Swapping side chains on a nanobody against a DUF2267 protein

The target, a DUF2267 domain-containing protein from Aurantimonadaceae: MSQLTDRVAAAADISPDTANQAIGHILAFMREEGDNQAVGEMISKTPGAQDSIAAAGDPSFNGGGIMALGGKLMGLGLDMGQMRTIAVEMVAEAKAAVGEETVDRAISSVPGLAQFV

The starting nanobody: QVQLQESGGGLVQAGESLRLSCAASGGTSSLSDMGWFRQAPGKEREFVASIELRYGIIYAMDFVKGRFTISRDNSKNTLYLQMNSLKPEDTAVYYCAALELRISGTDIIVNFYWGQGTQVTVSS

Structure prediction before any mutation:
């Protein structure tokens, strides 16, 4: 398990397997919807990120958007607070790996996320 | 607190149509998206379609494209799902859902609201 997975599991009070699944779904969603360069750099340089995507089964959202992602996360048994905590920890780890500017570009490139900035 | 109430479910024969409604109340100005999910017996709840509320962008899964149309009436805070050419496989409880999502620096707000569900049963 990656340091990111362990931090997320501890912070959200969930199993490492559930954390890994959640991280994988979120990253696969961003890769599907966001800018290849910014999101790709974030994924390649954040330790364990690609392994989490693989562990989630390299999922596709088939253009279902942010609500499709939300549905899958709730299907893992996550509540709103847990999803928020996971997002916070992922952003912190990604910023440590690639810097705030790259993370902000990655988030801003995802239509479901960018419409809130 | 946002409240969602579905209506319009029922029993129909294959090939027929139904229109589901979802009335939203309580603090709805903060919502970013509204949509429909469904859950068949013994299966996971699955995304069907949604509308992003600022620009009206519609998202829908491939399995319902051409048959289901999502729309809304802003003056009534009501979301609709028009379901045409219904098949037995469409049998499920249909849930209205709403998302409040905000990302601002380190501040992240995620609230996902559900209705009680309305049963749609399609017989052959």
């Amino acid at each position: 398990m990656s340091q990111l997975t362990d931090r997320v599991a501890a912070a959200a009070d969930i199993s490492p397997d559930t954390a890994n699944q959640a991280i994988g779904h979120i990253l696969a969603f961003m890769r599907e919807e966001g800018d290849n360069q910014a999101v790709g750099e974030m994924i390649s340089k954040t330790p364990g990120a690609q392994d989490s995507i693989a562990a989630a089964g390299d999922p596709s959202f088939n253009g279902g958007g942010i609500m499709a992602l939300g549905g899958k996360l709730m299907g893992l048994g996550l509540d709103m607070g847990q999803m928020r905590t996971i997002a916070v920890e992922m952003v912190a780890e990604a910023k440590a790996a690639v810097g705030e500017e790259t993370v902000d570009r990655a988030i801003s490139s995802v239509p479901g996320l960018a419409q809130f900035v | 607190q946002v409240q969602l109430q579905e209506s319009g479910g029922g029993l129909v024969q294959a090939g027929e149509s139904l229109r589901l409604s979802c009335a939203a109340s309580g603090g709805t100005s903060s919502l970013s998206d509204m949509g429909w999910f469904r859950q068949a017996p013994g299966k996971e709840r699955e995304f069907v379609a949604s509308i992003e509320l600022r620009y009206g962008i519609i998202y829908a899964m491939d399995f319902v494209k051409g048959r289901f149309t999502i729309s809304r009436d802003n003056s009534k805070n009501t979301l609709y799902l028009q379901m045409n050419s219904l098949k037995p496989e469409d049998t499920a409880v249909y849930y209205c859902a709403a998302l409040e999502l905000r990302i601002s620096g380190t501040d992240i707000i995620v609230n996902f609201y559900w209705g009680q569900g309305t049963q749609v049963t399609v017989s052959s």

Residues are numbered sequentially along each chain, without an antibody numbering scheme. The site was largely nonpolar, built from target helices bearing I66, M67, M74, M80 and R84 and from the loops around target G64 and F116. The binder's framework residues F37, F47 and W114 lay against the helical part, CDR1 and CDR2 reached target M67 and the loops, and CDR3 spread across both. All structures and effects described here were predicted by computer, and none was measured.

Step 1. Binder A97, at the base of CDR3, only grazed target M67. With A97->V introduced, predicted binding held steady. Valine packed against that methionine and binder F37 reached target M74, but binder F112 lost target M67 and G70. The gains and losses may have cancelled, and the swap was not kept.

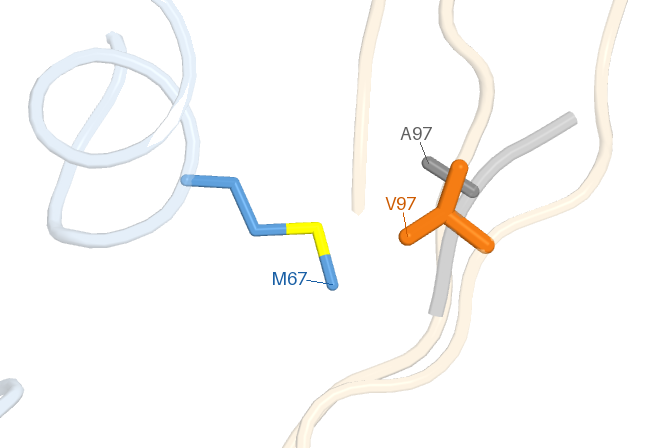
A97->V beside target M67, with the old side chain in gray, the new one in orange and target residues in blue. Dashes in these pictures mark polar contacts in a single prediction; the text goes by what most predictions agree on, which may be fewer bonds.

Step 2. Binder S50, in CDR2, rested against target M67. The S50->P variant was scored against the running best, and its predicted binding was far worse. No reliable bound arrangement emerged, so there were no new contacts to read. Proline restricts the backbone and lacks an amide hydrogen, which may have disturbed the strand supporting this face. Serine stayed.

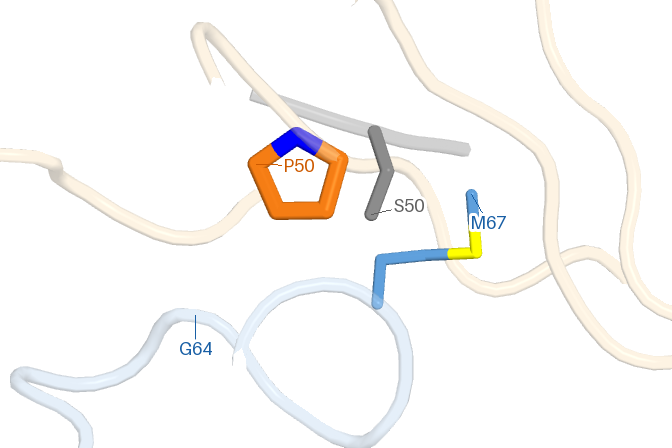
S50->P with target G64 and M67.

Step 3. The next swaps were D33->F + G105->V. Binder D33, in CDR1, touched target M67, while G105, in CDR3, had no consistent contact. Together they improved the predicted affinity, and the pair became the running best. F33 covered target I66, M67 and G112, and V105 lay against target K95, E100, V103 and D104. A ring plausibly suited the first, nonpolar patch, and valine could meet both the target's valine and the carbon stems of its charged neighbors. Neither swap could be credited alone.

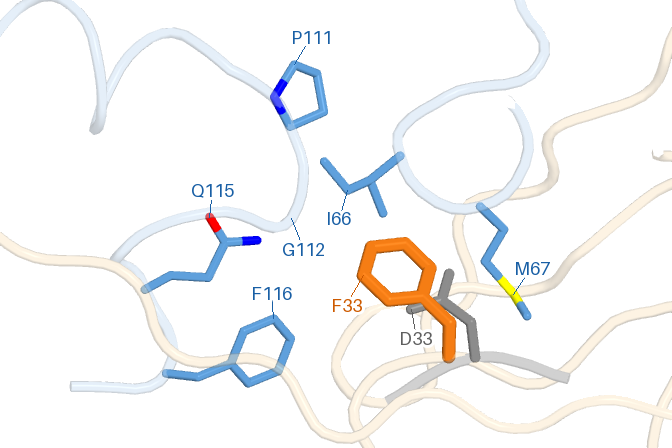
D33->F with target I66, M67, P111, G112, Q115 and F116.

Step 4. Binder R102, in CDR3, leaned on target F116. R102->S was predicted to leave binding essentially unchanged. Serine touched target Q115 instead, suggesting that neither arginine's length nor its charge was essential here. The running best retained R102.

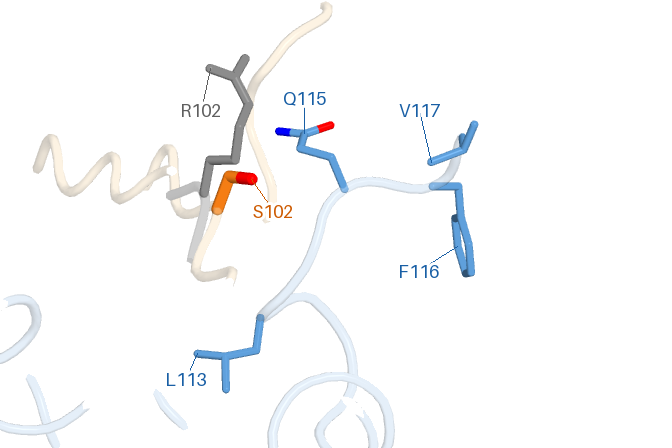
R102->S with target L113, Q115, F116 and V117.

Step 5. Binder L101, in CDR3, packed against target I66 and L113. Predicted affinity for L101->R went down. Arginine turned to target Q115 and hydrogen-bonded to its backbone, and the binder shifted on the target. Binder L99 and V110 picked up target F116, while binder F33, L99 and I103 lost target G112, M67 and I107, respectively. The new bond apparently could not repay the loss of leucine's nonpolar fit, and L101 stayed.

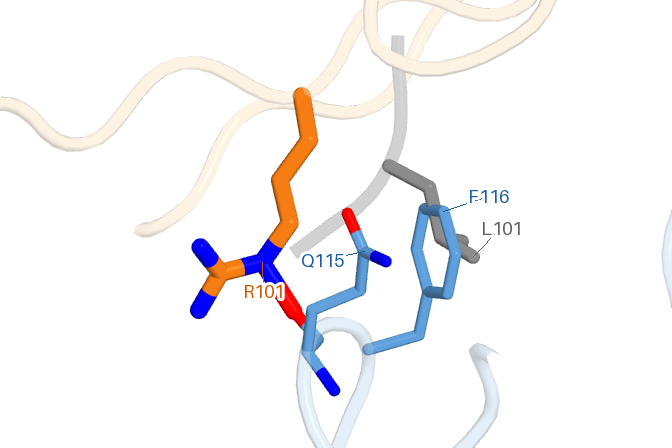
L101->R with target Q115 and F116, the old binder laid onto the new pose.

Step 6. L99->D + V105->P altered CDR3 in two places. Binder L99 touched target I66 and M67, and V105 touched target K95, E100, V103 and D104. The variant was modelled as binding less tightly than the running best and was dropped. D99 scarcely reached the leucine's partners. P105 kept target E100 and D104 and made a backbone hydrogen bond to target K95, but no longer met target V103, and binder F112 lost target G70. A charge beside nonpolar side chains was a plausible cost, though proline may also have contributed.

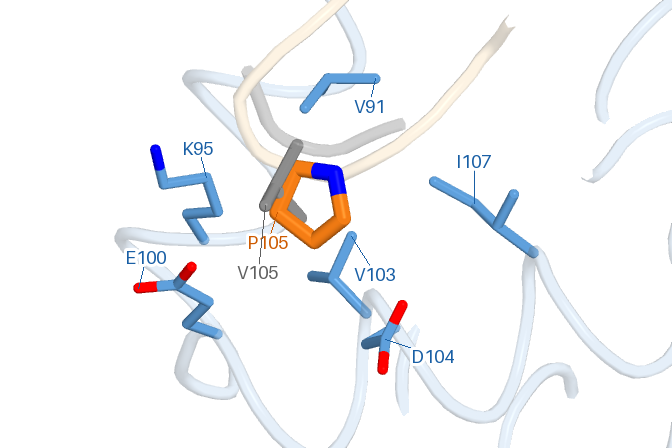
V105->P with target V91, K95, E100, V103, D104 and I107.

Step 7. Binder G35, in CDR1, made only faint contact with target M67. Introducing G35->S gave looser predicted binding, so glycine remained. Serine did pack against the methionine, and the contacts alone did not explain the decline. Its hydroxyl may have been poorly accommodated in a tight, nonpolar space.

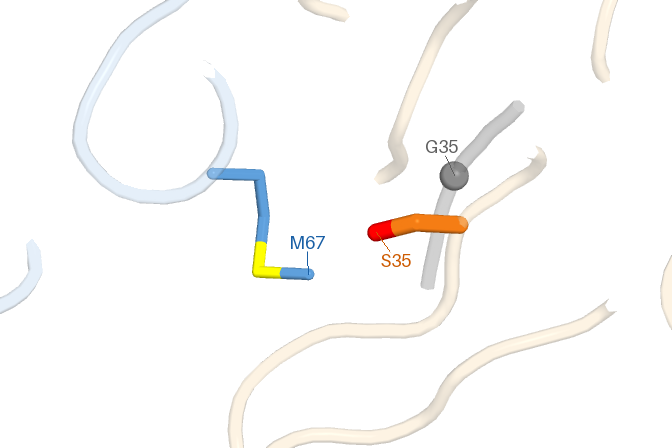
G35->S beside target M67.

Step 8. In F33->G + L101->I, the outgoing binder phenylalanine covered target I66, M67 and G112, and the leucine touched target I66 and L113. Predicted binding was judged worse than that of the running best, and the pair was discarded. I101 kept both partners, whereas G33 hardly reached even target M67. Lost packing, a more flexible CDR1 or isoleucine's different branching could each have been responsible.

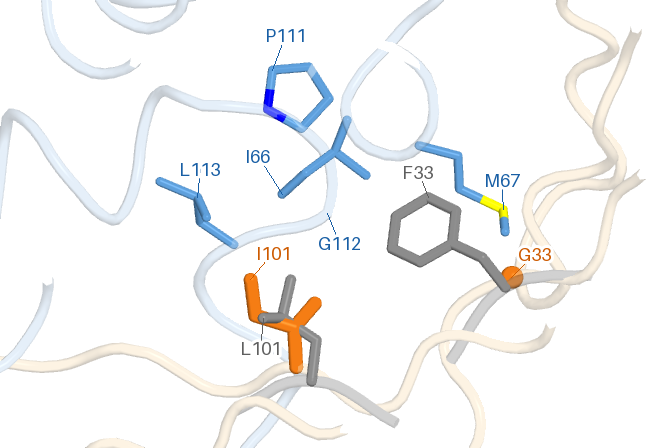
L101->I + F33->G with target I66, M67, P111, G112 and L113.

Step 9. F33->D + Y55->R replaced the binder's ring over target I66, M67 and G112, along with a CDR2 tyrosine that had no lasting contact. Predicted affinity was conserved, and the running best stood. D33 touched only target M67, and R55 brushed target P111. Unless arginine masked a loss, the ring mattered less than its contacts implied, which hinted that V105 had supplied much of the gain in step 3.

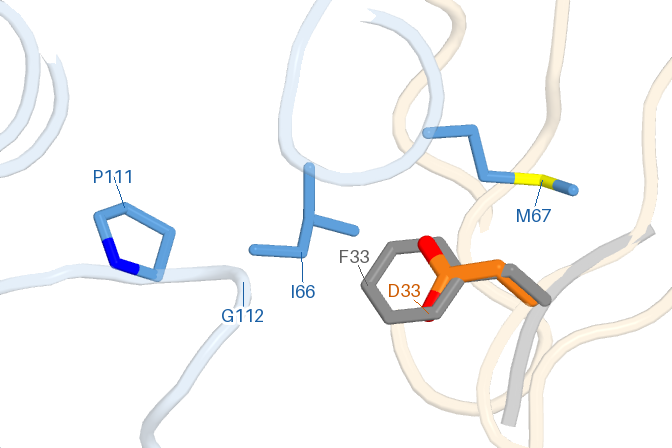
F33->D with target I66, M67, P111 and G112.

Step 10. Binder A98, in CDR3, lay at the fringe of target M67. A98->Y was predicted to make the binder neither better nor poorer. The much larger tyrosine still only skimmed that methionine, probably because the side chain pointed away from the interface. It was not carried forward.

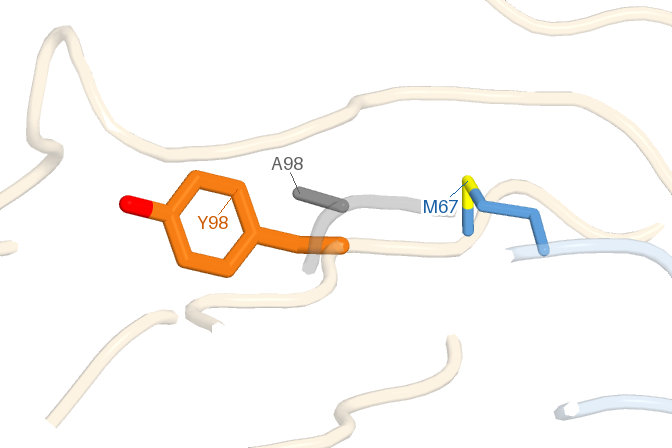
A98->Y near target M67.

Step 11. Binder F112, in CDR3, sat against target M67, G70, M74 and M80. Predicted affinity for F112->W went up, making it the running best. Tryptophan kept the same partners, and binder F37 gained contact with target M74. Methionines mold readily around aromatic rings and a glycine leaves room on a helix surface, so the broader indole probably filled this hollow more completely.

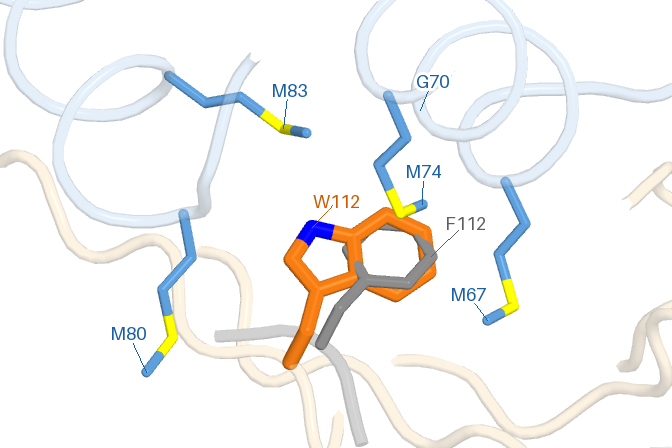
F112->W with target M67, G70, M74, M80 and M83.

Step 12. Binder S30, in CDR1, had no regular partner on the target. The S30->G variant was modelled as binding about as tightly as the running best. Glycine found no partner either, as expected for a position outside the interface, and serine was retained.

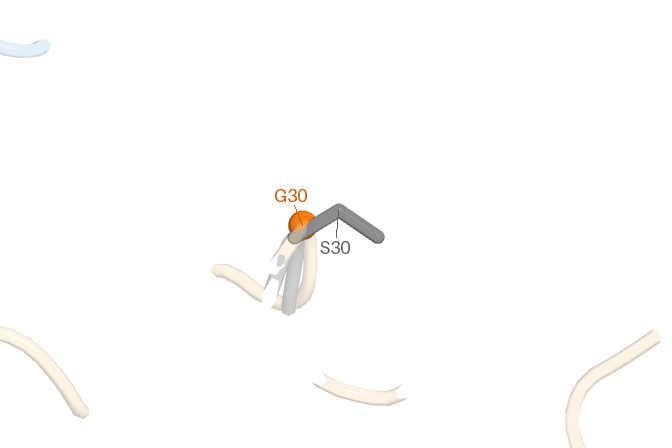
S30->G, with no target residue close enough to be drawn.

Step 13. M34->V + Y59->G changed a CDR1 methionine that just reached target M67 and a CDR2 tyrosine lying over target G64 and G65. With both introduced, predicted binding was steady. V34 remained marginal, G59 only brushed target G63 and G64, and binder E52 gained target G112. The tyrosine's packing seemed dispensable, or was offset by the other changes. Neither swap was kept.

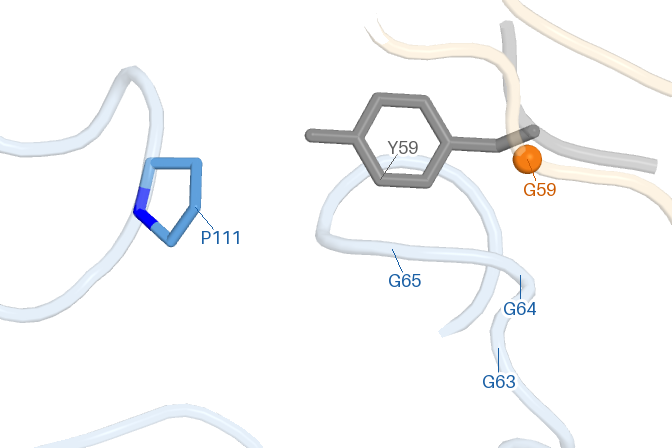
Y59->G with target G63, G64, G65 and P111.

Step 14. In the running best, binder L99 packed against target M67. Scored against that design, L99->F had worse predicted binding, and leucine stayed. Phenylalanine touched both target I66 and M67, so a longer set of partners did not ensure a better fit. Taken with the aspartate in step 6, this suggested a space suited to a medium-sized aliphatic side chain.

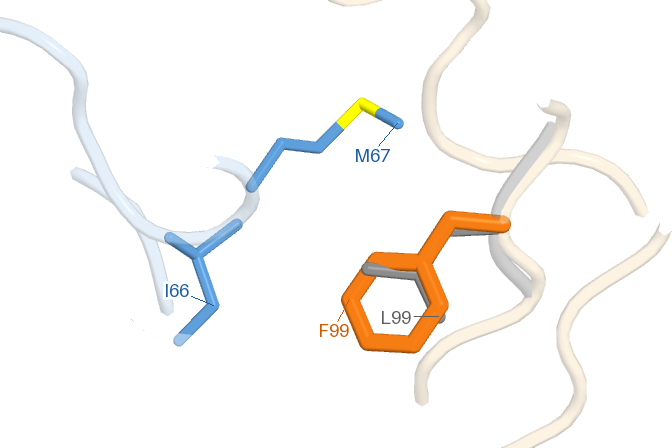
L99->F with target I66 and M67.

Step 15. Binder F33 still covered target I66, M67 and G112. F33->Y left the predicted affinity about where it was. Tyrosine kept the first two partners but not the glycine, while binder L99 gained target I66 and binder I108 gained target V91. The added hydroxyl appeared to be tolerated without benefit, and F33 remained.

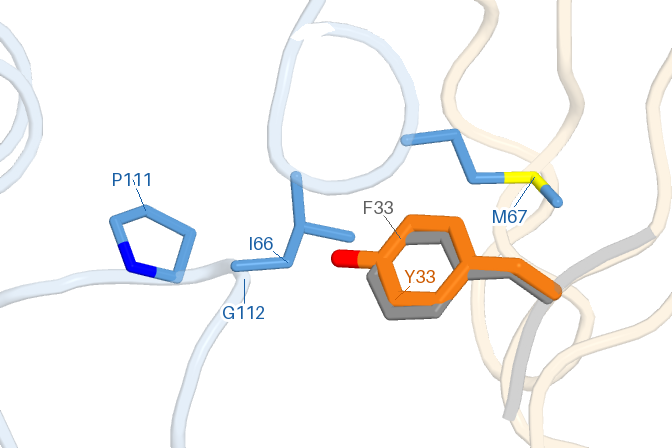
F33->Y with target I66, M67, P111 and G112.

Step 16. Binder V110, in CDR3, rested on target R84. V110->I was predicted to give a better binder and became the running best. Isoleucine packed against both target M83 and R84, with a backbone hydrogen bond to the arginine. Binder I108 lost its own backbone bond to that arginine but gained target A87. The extra carbon probably extended the packing along the helix while preserving valine's branched shape.

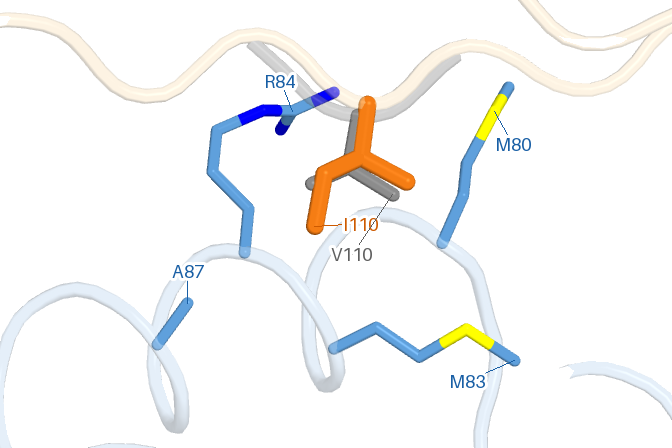
V110->I with target M80, M83, R84 and A87.

The best design overall carried D33->F + G105->V + V110->I + F112->W. It was predicted to bind far better than the starting nanobody, with a confidently modelled interface.

Its sequence: QVQLQESGGGLVQAGESLRLSCAASGGTSSLSFMGWFRQAPGKEREFVASIELRYGIIYAMDFVKGRFTISRDNSKNTLYLQMNSLKPEDTAVYYCAALELRISVTDIIINWYWGQGTQVTVSS

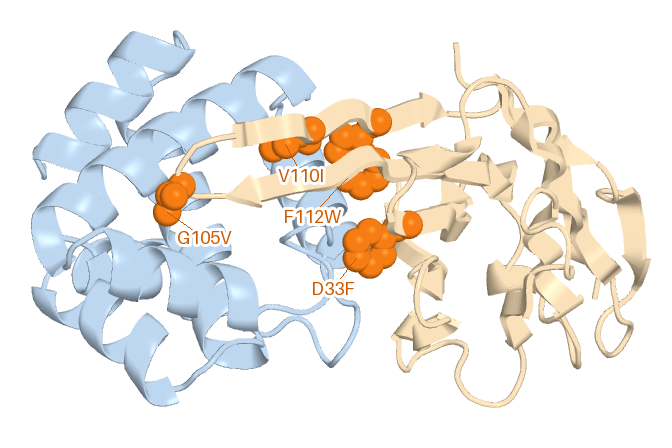
The whole final complex, with the target in pale blue, the binder in pale orange and the side chains that differ from the start as orange spheres.

The predictions favored close nonpolar packing around target M67, which was surrounded by binder F33, F37, F47, S50, L99 and W112. The best-supported gains came from modestly enlarging residues already in contact: tryptophan at binder 112 against target G70, M74 and M80, and isoleucine at binder 110 against target M83 and R84. Leucine was preferred at binder 99 and at binder 101, the latter bridging target I66 and L113. Valine at binder 105 extended the interface to target V103 and its neighbors, though it was only ever introduced with a second swap. Polar contacts accompanied this packing, including hydrogen bonds from binder I110 and N111 to target R84 and from binder I103 to the backbone of target L113.

The predictions argued most strongly against proline at binder 50, and also against serine in place of binder G35, phenylalanine at 99 and arginine at 101. Aspartate at 99 and glycine at 33 were suspect, but were tested only in pairs. Binder 33 otherwise accepted either phenylalanine or tyrosine, and even aspartate alongside R55, while the swaps tried at binder 30, 34, 59, 97, 98 and 102 made little predicted difference.